User: The target is a DUF3775 domain-containing protein from Sulfitobacter, and the binder is a 70-residue minibinder.
Target sequence: MLDISNRKVRQIIEYGHEIERAENELRGFMETLNEEECYSLIAIMWIGRESFAPEEVQEALATARSEAMTPTADYLIGTPHFPDHLEAGLELLGMAEEEAD
Starting binder: MSRRLRRRIAEQLSDALTDLYWAVKGYLRQNAGSPGLSADSVARFAASAVYTQLRRFLKRVRRALRRAAQ

This is the structural model for those sequences.
Amino acid sequence: MLDISNRKVRQIIEYGHEIERAENELRGFMETLNEEECYSLIAIMWIGRESFAPEEVQEALATARSEAMTPTADYLIGTPHFPDHLEAGLELLGMAEEEAD
Amino acid sequence: MSRRLRRRIAEQLSDALTDLYWAVKGYLRQNAGSPGLSADSVARFAASAVYTQLRRFLKRVRRALRRAAQ
């Protein structure tokens, strides 16, 4: 469904909760993402932010591609509460579980 | 309309403004130094971006109101 793994999104969430000291690490990690991973990340955040409903995930992806909010790291970091939005997006999309539990 | 619903809608408006900010900033960054960049080109882009964000915001508000009314 989406082109980014739960583990990568979780890593971004972890950096985001400590953004005051981890911004450089987050930016560096995001530079390793390909374009489709970046669009998937934005779509997850938008769904968690309730800008799109979970059933609208394909519309969110298409919108992320067309709007191409770059640099993605600047947009994400500049979005208030982005780690909480990402976490909520994972839950709403049924992507909350990827760890071995 | 409840206080919780009102706060939720206000947060949705804040999200639309955030996205508008980044859309306009991206446009200016991408077109920096371009001979096509003018006050008119920025104004037309911004008006289109505002319309886009308002349509999304209203769609989200209708959805939130439907859920609150069920």
């Amino acid at each position: 469904m989406l082109d980014i793994s739960n583990r990568k999104v979780r890593q971004i969430i972890e950096y985001g909760h400590e953004i005051e000291r981890a911004e450089n690490e987050l930016r560096g990690f995001m530079e390793t993402l390909n374009e489709e991973e970046c669009y998937s990340l934005i779509a997850i955040m938008w769904i968690g932010r309730e800008s799109f409903a979970p059933e609208e995930v394909q519309e969110a992806l298409a919108t992320a591609r067309s709007e191409a909010m770059t640099p993605t790291a600047d947009y994400l970091i500049g979005t208030p509460h982005f780690p909480d939005h990402l976490e909520a997006g994972l839950e709403l999309l049924g992507m909350a579980e990827e760890e071995a539990d | 309309m409840s206080r919780r619903l009102r706060r939720r809608i206000a947060e949705q408006l804040s999200d639309a403004l955030t996205d508008l900010y980044w859309a306009v900033k991206g446009y200016l960054r991408q077109n920096a130094g371009s001979p096509g960049l003018s006050a008119d080109s920025v104004a037309r882009f911004a008006a289109s971006a505002v319309y886009t964000q308002l349509r999304r915001f209203l769609k989200r508000v209708r959805r939130a109101l439907r859920r609150a009314a069920q």
Structures and outcomes here are all computed by models, and no experiment has checked any of them. What consequence does changing W22N together with Q30V have for the binding of the binder to the target?

Advisor: Binding is predicted to become weaker, so the starting design stays as the baseline. W22 sits on the binder's helix 1 and lies against the target's D74 and Y75, while Q30, further along that helix, only grazes A68 and T70. The model finds no reliable placement for the changed pair, so new contacts can't be read. A likely factor is that N22 is small and polar, a poor stand-in for a broad aromatic ring beside Y75, though V30 came along and may share the blame.

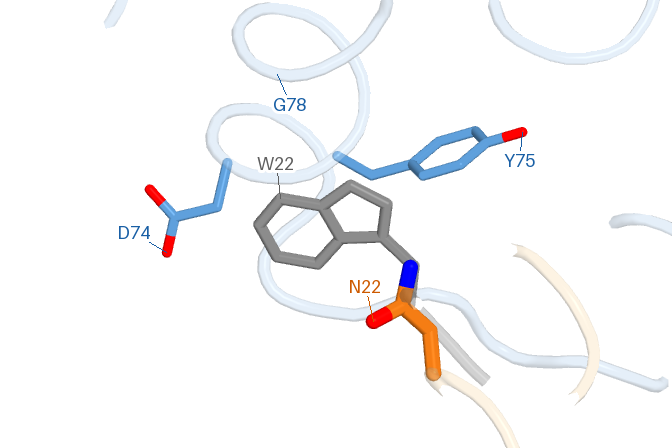
Close-up of W22N, with the old side chain in gray, the new one in orange and the target's D74, Y75 and G78 in blue. These views use one predicted model apiece and draw its polar contacts as dashes; the discussion ignores those that don't recur across predictions.

User: Would D15L, Q30K and Q53L together be a gain or a loss for binding to the target?

Advisor: A loss, by prediction, and the baseline is unchanged. D15 on helix 1 forms a salt bridge with the target's R49 and packs against it. Q30 and Q53 make only marginal contact, with A68 and T70 and with E67 respectively. The variant's pose is too uncertain to show what replaces these. Leucine carries no charge to pair with R49, which may be part of the cost, but the three changes can't be separated.

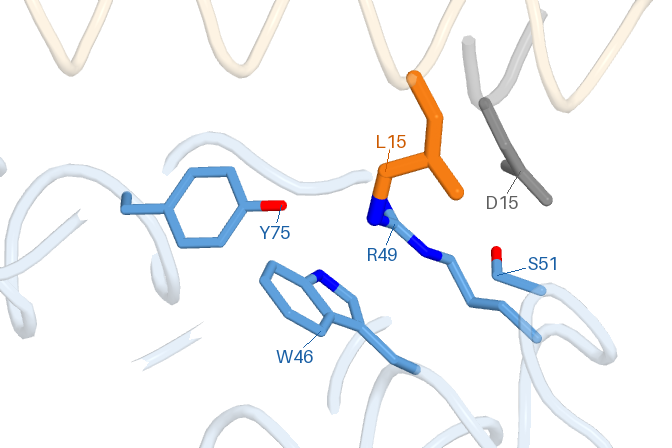
Close-up of D15L beside the target's W46, R49, S51 and Y75.

User: Tell me whether the R29Y variant gains or loses affinity for the target.

Advisor: It is predicted to gain affinity, and R29Y is carried forward into the baseline. R29, on helix 1, pairs with the target's D74. Y29 gives up that salt bridge and packs on P71 instead. Nearby, the binder's Q30 picks up an H-bond to T70, while R60 on helix 2 drops its H-bond to the backbone of E50. Since this change was made alone, the gain belongs to it. The probable reason is that an aromatic ring suits a proline surface better than a charged chain does.

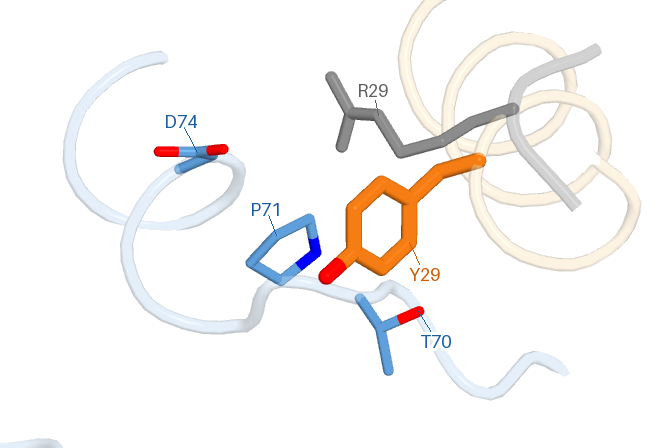
Close-up of R29Y beside the target's T70, P71 and D74.

User: Describe the change in predicted affinity resulting from D19M.

Advisor: Predicted affinity falls, and by a large margin, so the baseline keeps D19. This helix 1 aspartate does several jobs at once: a salt bridge with the target's R49, an H-bond to Y75 and packing against Y75. No trustworthy pose emerges for M19. Methionine can offer neither the charge nor the H-bond, which plausibly explains the size of the drop, and here no other change muddies the picture.

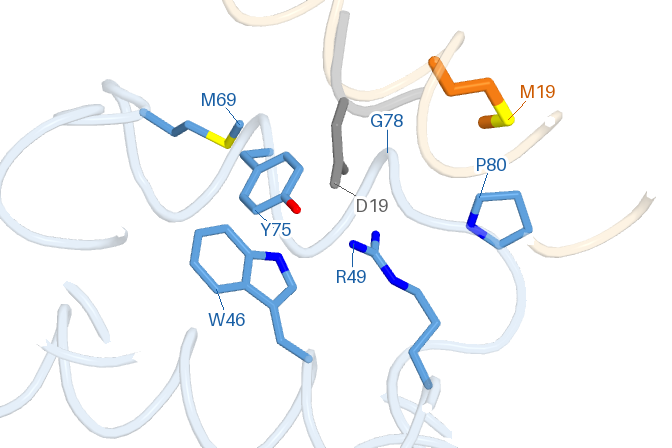
Close-up of D19M, laid onto the earlier design's pose, beside the target's W46, R49, M69, Y75, G78 and P80.

User: Is the variant with Q12F, D15Y and R56K worse at binding than the baseline?

Advisor: Yes, worse, according to the prediction, and none of the three is kept. Q12 on helix 1 lightly touches the target's R49, E50 and S51; F12 touches only R49. Y15 swaps the salt bridge with R49 for packing on R49 and H85. On helix 2, K56 keeps R56's salt bridge with E67 and adds packing on F52. These contacts look like a fair exchange, so they don't really explain the result. The lost charge pairing at R49 is one possible cause.

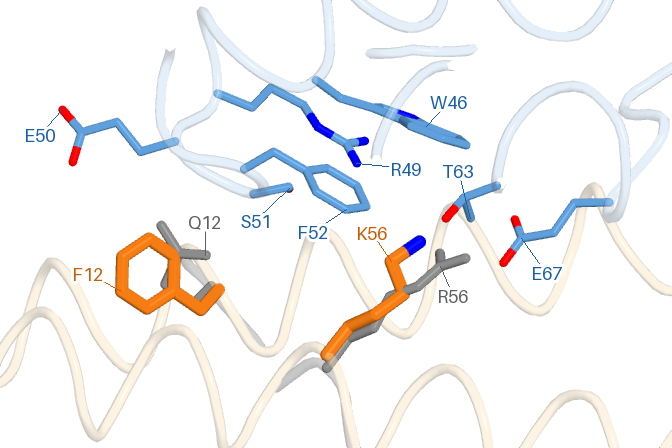
Close-up of R56K and Q12F beside the target's W46, R49, E50, S51, F52, T63 and E67.

User: What consequence does D19Y with W22V have for the binding of the binder to the target?

Advisor: Binding is expected to become weaker, and the baseline holds. In it, D19 pairs with the target's R49 and bonds to Y75, while W22 covers D74, Y75 and G78. The model can't place the variant with any confidence. Y19 has no negative charge to offer R49, and V22 is much smaller than tryptophan. Either could contribute, and this round doesn't say which matters more.

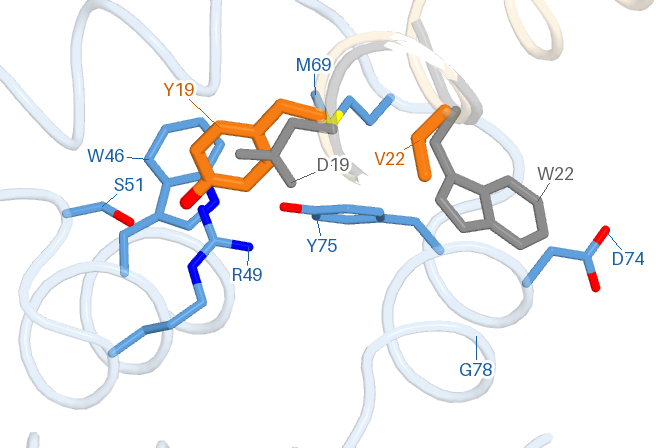
Close-up of D19Y and W22V, laid onto the earlier design's pose, beside the target's W46, R49, S51, M69, D74, Y75 and G78.

User: Would W22L with Y29Q be a gain or a loss for binding to the target?

Advisor: A loss, and a large one by prediction, so both aromatic residues stay. W22 packs on the target's D74, Y75 and G78, and Y29 packs on P71. With L22 and Q29 the modelled position becomes unreliable. The change strips two aromatic rings from the same face of helix 1, which probably leaves Y75 and P71 less well covered, though the share due to each is unknown.

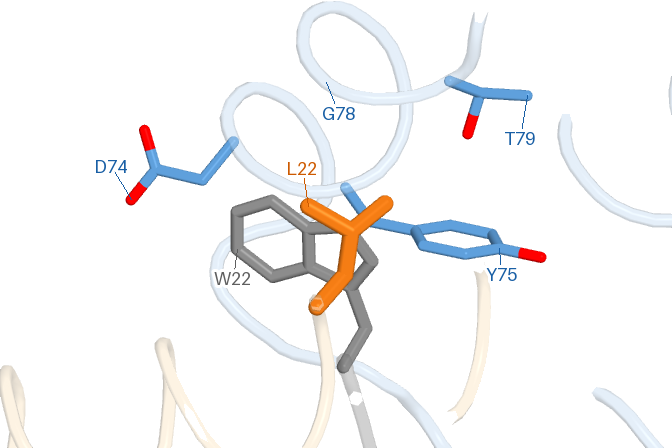
Close-up of W22L beside the target's D74, Y75, G78 and T79.

User: Tell me whether the D15L, Y29A variant gains or loses affinity for the target.

Advisor: It is predicted to lose affinity, and the baseline is retained. This time the pose can be read. L15 still packs on the target's R49 but no longer has a salt bridge with it, and A29 has no lasting contact where Y29 packed on P71. Q12 does gain an H-bond to the backbone of R49, evidently not enough to compensate. Alanine is probably too small to reach P71, although L15 may contribute as well.

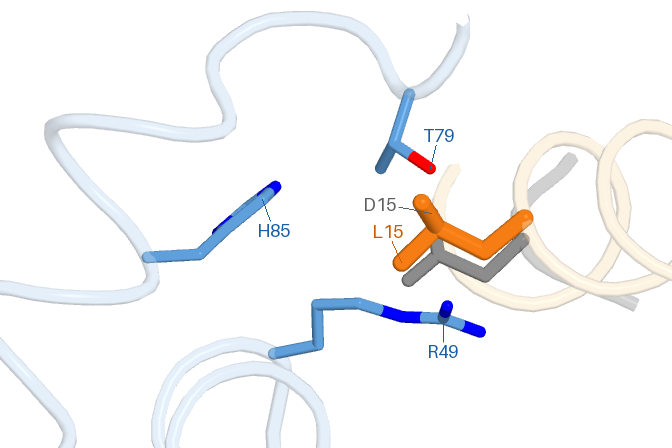
Close-up of D15L beside the target's R49, T79 and H85.

User: Describe the change in predicted affinity resulting from D19E, R60N and R63E.

Advisor: Predicted affinity falls steeply, and all three changes are dropped. In the baseline, D19 pairs with the target's R49 and bonds to Y75, R60 on helix 2 packs on S51, and R63 forms a salt bridge with E56. The variant yields no dependable contacts. E63 would put a negative charge where R63 met the acidic E56, so repulsion is a reasonable suspicion. E19 keeps its charge but is longer, and its own effect stays hidden in the mix.

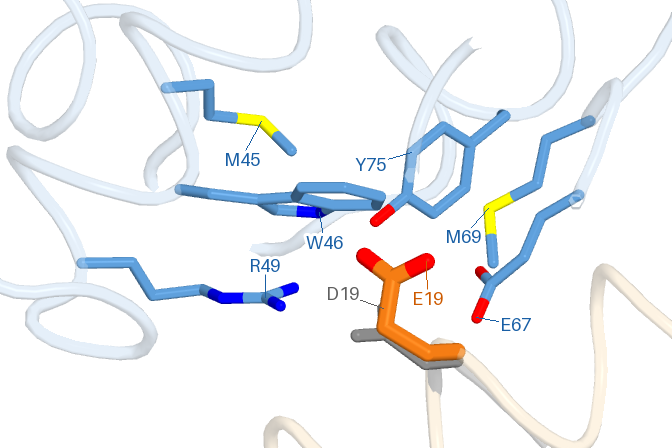
Close-up of D19E, laid onto the earlier design's pose, beside the target's M45, W46, R49, E67, M69 and Y75.

User: Is the variant with D19E, R56P and K59M worse at binding than the baseline?

Advisor: Yes, far worse in the prediction, so the baseline doesn't move. D19 has the contacts already described; on helix 2, R56 pairs with the target's E67, and K59 with E56 and E59. None of the replacements can be placed securely. Proline fits badly inside a helix, so P56 may disturb helix 2 itself, but M59 also removes a charge and E19 is present again. No single change can be held responsible.

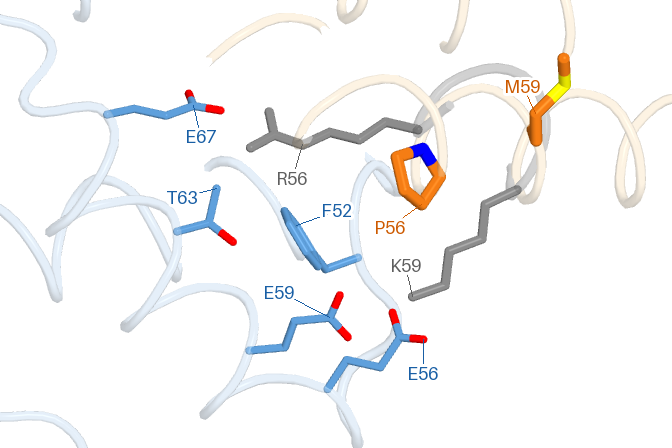
Close-up of R56P and K59M, laid onto the earlier design's pose, beside the target's F52, E56, E59, T63 and E67.

User: What consequence do R56I, R63N and R67W together have for the binding of the binder to the target?

Advisor: Binding is predicted to become stronger, and all three join R29Y in the baseline. I56 trades the salt bridge with the target's E67 for packing on S51 and F52. N63 loses R63's salt bridge with E56, and W67 has no steady contact where R67 only grazed E50. The binder also shifts: T52 now packs on E67, R60 packs on E50 and bonds to the backbone of R49, and W22 lets go of G78. A greasy I56 against F52 is the likeliest help, but the three weren't tested apart.

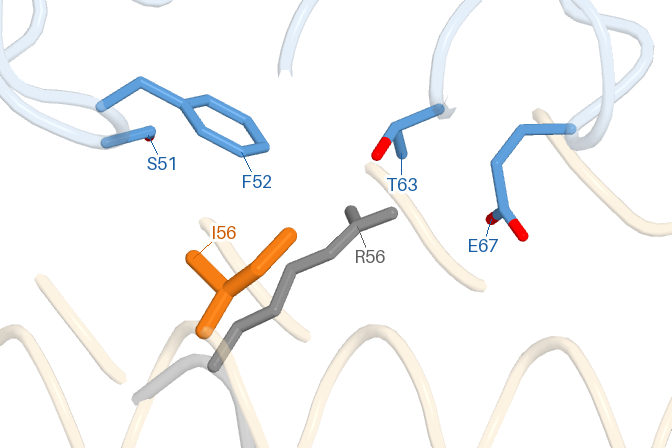
Close-up of R56I beside the target's S51, F52, T63 and E67.

User: Would W22Y, A23Y and Y27I be a gain or a loss for binding to the target?

Advisor: A loss, predicted to be large, and the baseline remains. W22 packs on the target's D74 and Y75, its neighbor A23 sits against E67, and Y27 just reaches A68. The variant's contacts can't be trusted. Y22 is still aromatic, so aromaticity alone doesn't rescue this combination. Y23 puts a bulky side chain where a tiny one fitted, which may cause crowding, but that remains a guess among three changes.

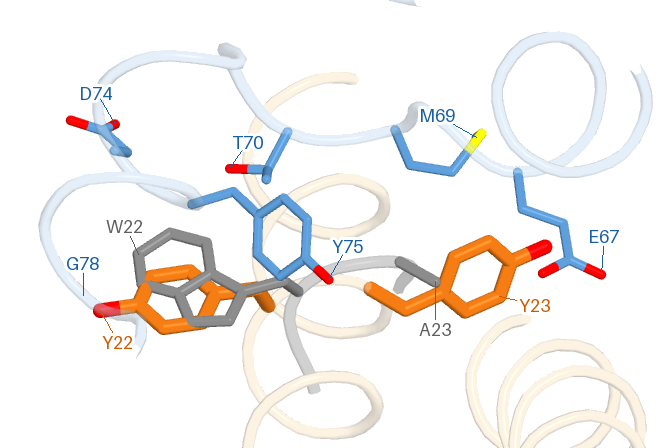
Close-up of W22Y and A23Y beside the target's E67, M69, T70, D74, Y75 and G78.

User: Tell me whether the I56K variant gains or loses affinity for the target.

Advisor: It is predicted to lose affinity, so I56 stays. K56 still packs on the target's F52 but leaves S51, and its positive charge now lies near the positive R49. R60 also loses its packing on E50 and its H-bond to the backbone of R49. Like charges repel, which probably accounts for some of the loss. Because this change stands alone, it supports isoleucine over lysine at position 56 in this version of the binder.

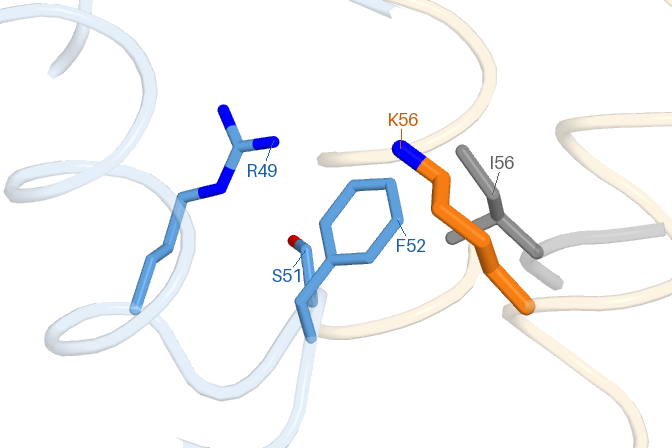
Close-up of I56K beside the target's R49, S51 and F52.

User: Describe the change in predicted affinity resulting from Y27E with K59T.

Advisor: Predicted affinity falls sharply, and neither change is kept. Y27 on helix 1 has only slight contact with the target's A68, whereas K59 on helix 2 holds a salt bridge with E56. The model loses its confident pose. T59 has no positive charge to answer E56, making that the more obvious suspect, but E27 was introduced at the same time and can't be cleared.

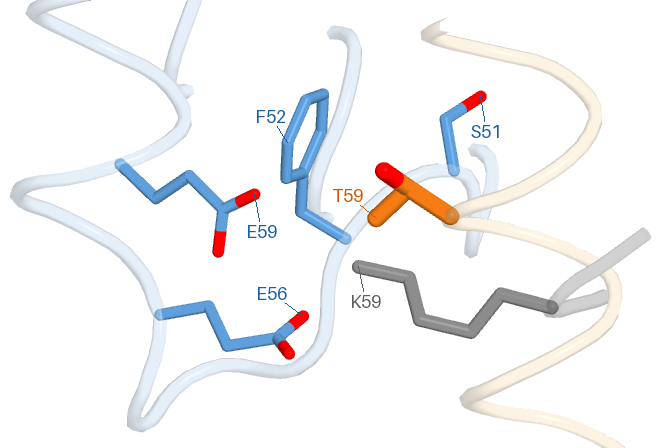
Close-up of K59T beside the target's S51, F52, E56 and E59.

User: Is the D15W, Y27W variant worse at binding than the baseline?

Advisor: Yes, it is predicted to be worse, and the baseline stands. Yet W15 packs on the target's R49, T79, P80 and H85, more than D15 reached, and Q12 gains H-bonds to S51 and to the backbone of R49. W27 brushes A68 much as Y27 did. On the other side, the salt bridge with R49 goes, as do R60's H-bond to the backbone of R49 and its packing on E50. Those losses may outweigh the gains, but the contacts alone don't settle it.

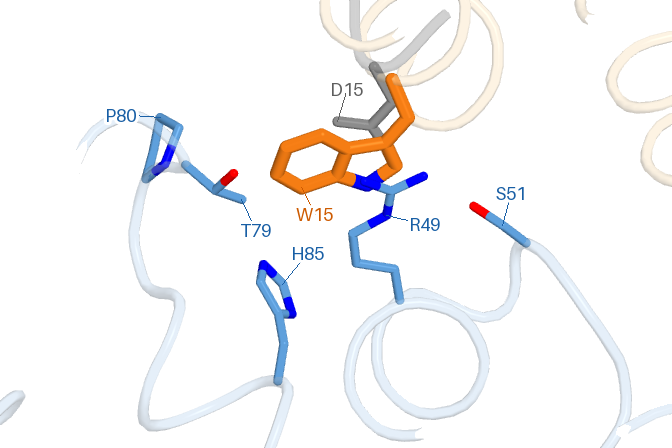
Close-up of D15W beside the target's R49, S51, T79, P80 and H85.

User: What consequence does Q12F with N63R have for the binding of the binder to the target?

Advisor: Binding is predicted to become much stronger, and both changes enter the baseline, returning position 63 to its original arginine. N63 had no steady contact; R63 forms an H-bond to the backbone of the target's E50. F12, like Q12 before it, has no lasting contact in this model. A positive side chain plausibly suits the acidic surroundings of E50 and E56, though F12's contribution remains unresolved.

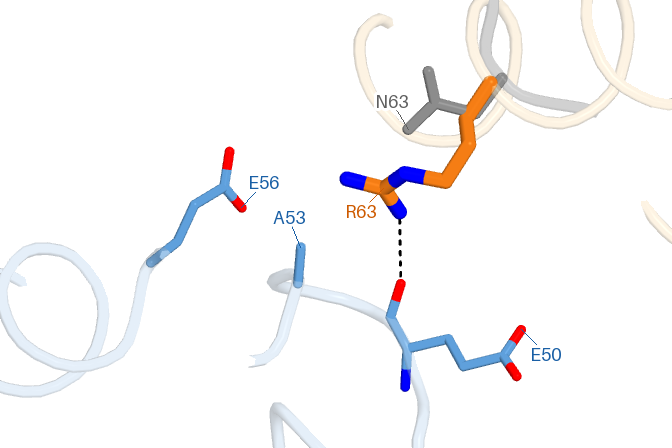
Close-up of N63R beside the target's E50, A53 and E56.

User: Would D15Y, W22H and Y27M be a gain or a loss for binding to the target?

Advisor: A loss, and a large one in the prediction, so the baseline is kept. Y15 packs on the target's R49 without D15's salt bridge. H22 keeps Y75 but gives up D74 and G78, and M27 grazes A68 as Y27 did. On helix 2, I56 leaves S51 and R60 loses its H-bonds to the backbones of R49 and E50. Histidine's smaller ring probably covers less of the surface than tryptophan's, but the changes came as a set.

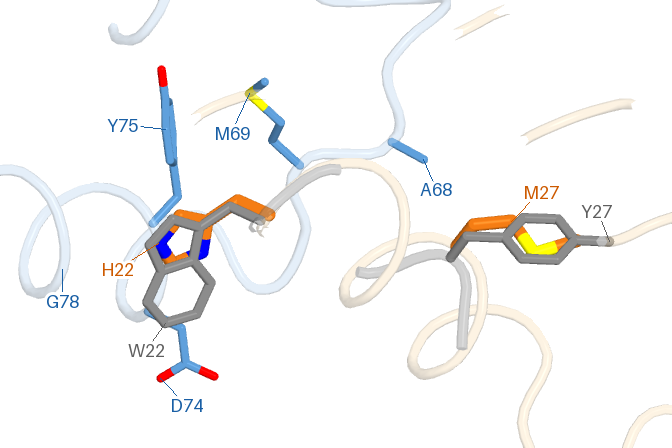
Close-up of W22H and Y27M beside the target's A68, M69, D74, Y75 and G78.

User: Tell me whether the D15Y, R60A variant gains or loses affinity for the target.

Advisor: It is predicted to gain affinity, and both changes are carried forward. Y15 replaces the salt bridge with packing on the target's R49 and H85. R60 had packed on E50 and S51 and bonded to the backbones of R49 and E50, but its charge also sat near R49; A60 only skims E50 and S51. Meanwhile F12 now packs on E50, and R63 adds packing on F52 and an H-bond to the backbone of S51. Relief of the like charges near R49 may help, though the pair isn't separated.

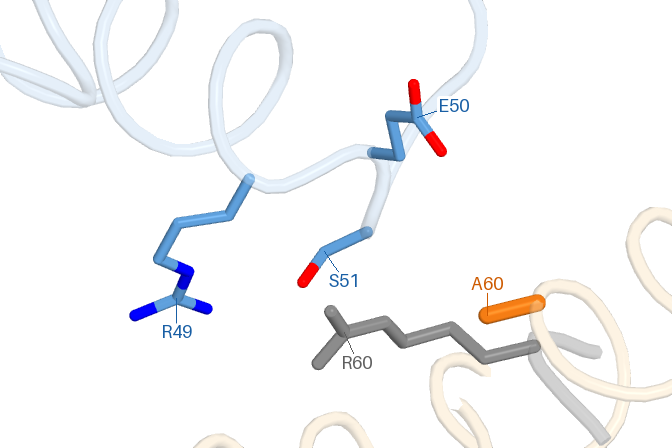
Close-up of R60A beside the target's R49, E50 and S51.

User: Describe the change in predicted affinity resulting from Y15T with W22R.

Advisor: Predicted affinity falls heavily, and the baseline is unchanged. Y15 packs on the target's R49 and H85, and W22 on D74, Y75 and G78. The model can't settle on a pose for the variant. Both changes remove an aromatic ring, so lost packing is the natural inference. R22 could in principle attract D74, but any such benefit isn't enough to save the pair.

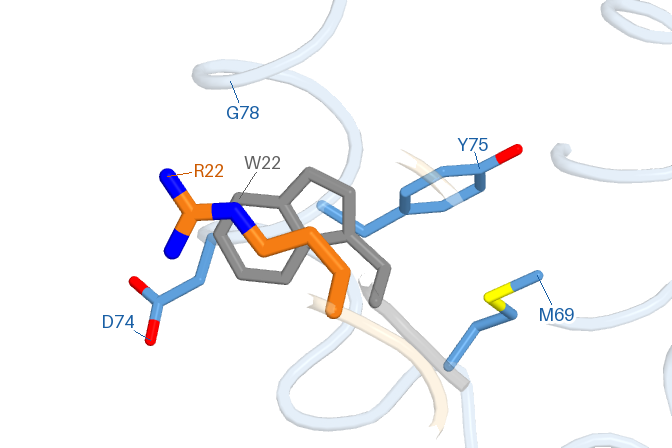
Close-up of W22R, laid onto the earlier design's pose, beside the target's M69, D74, Y75 and G78.

User: Which design ends up best, and what does this target want from a binder?

Advisor: The best is the baseline left by D15Y with R60A. It differs from the start by Q12F, D15Y, R29Y, R56I, R60A and R67W, and is predicted to bind far better, with a confidently modelled interface.
Final binder: MSRRLRRRIAEFLSYALTDLYWAVKGYLYQNAGSPGLSADSVARFAASAVYTQLRIFLKAVRRALRWAAQ

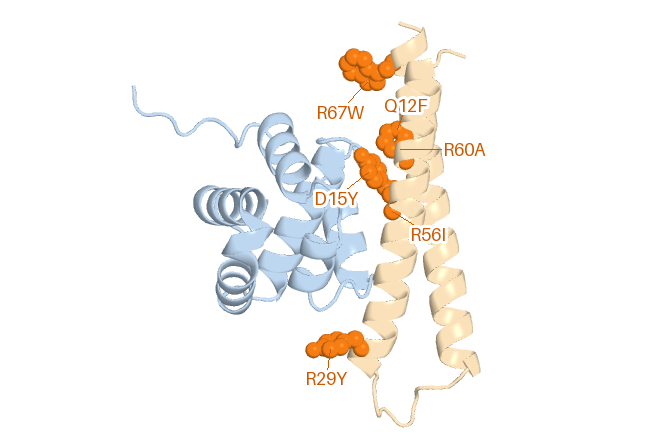
The whole final complex, target in pale blue and binder in pale orange, with the side chains that differ from the start as orange spheres.

On helix 1, the predictions favor an aspartate at 19, facing the target's R49 and Y75. The methionine change alone was very costly, and tyrosine and glutamate also lost, in company. Position 22 favors tryptophan against D74, Y75 and G78: all six replacements lost, though always alongside other changes. Position 29 favors an aromatic residue beside P71, the clearest single gain. Position 15 is less settled. Tyrosine lost in two combinations and gained in one, so its value seems to depend on the rest of the design.

On helix 2, position 56 favors a greasy isoleucine against S51 and F52, with lysine worse in a direct swap. Positions 59 and 63 favor positive side chains facing the acidic E56, with E59 also in reach of K59. The evidence there is mixed with other changes, and asparagine at 63 even appeared in one improved set. A small residue at 60 is acceptable once Y15 is present. F12 and W67 came in with winning sets, but their own worth is unproven.

What the predictions advise against is removing the charge at 19, shrinking the aromatic residues at 22 and 29, placing extra positive charge near R49, or putting negative charge beside E56.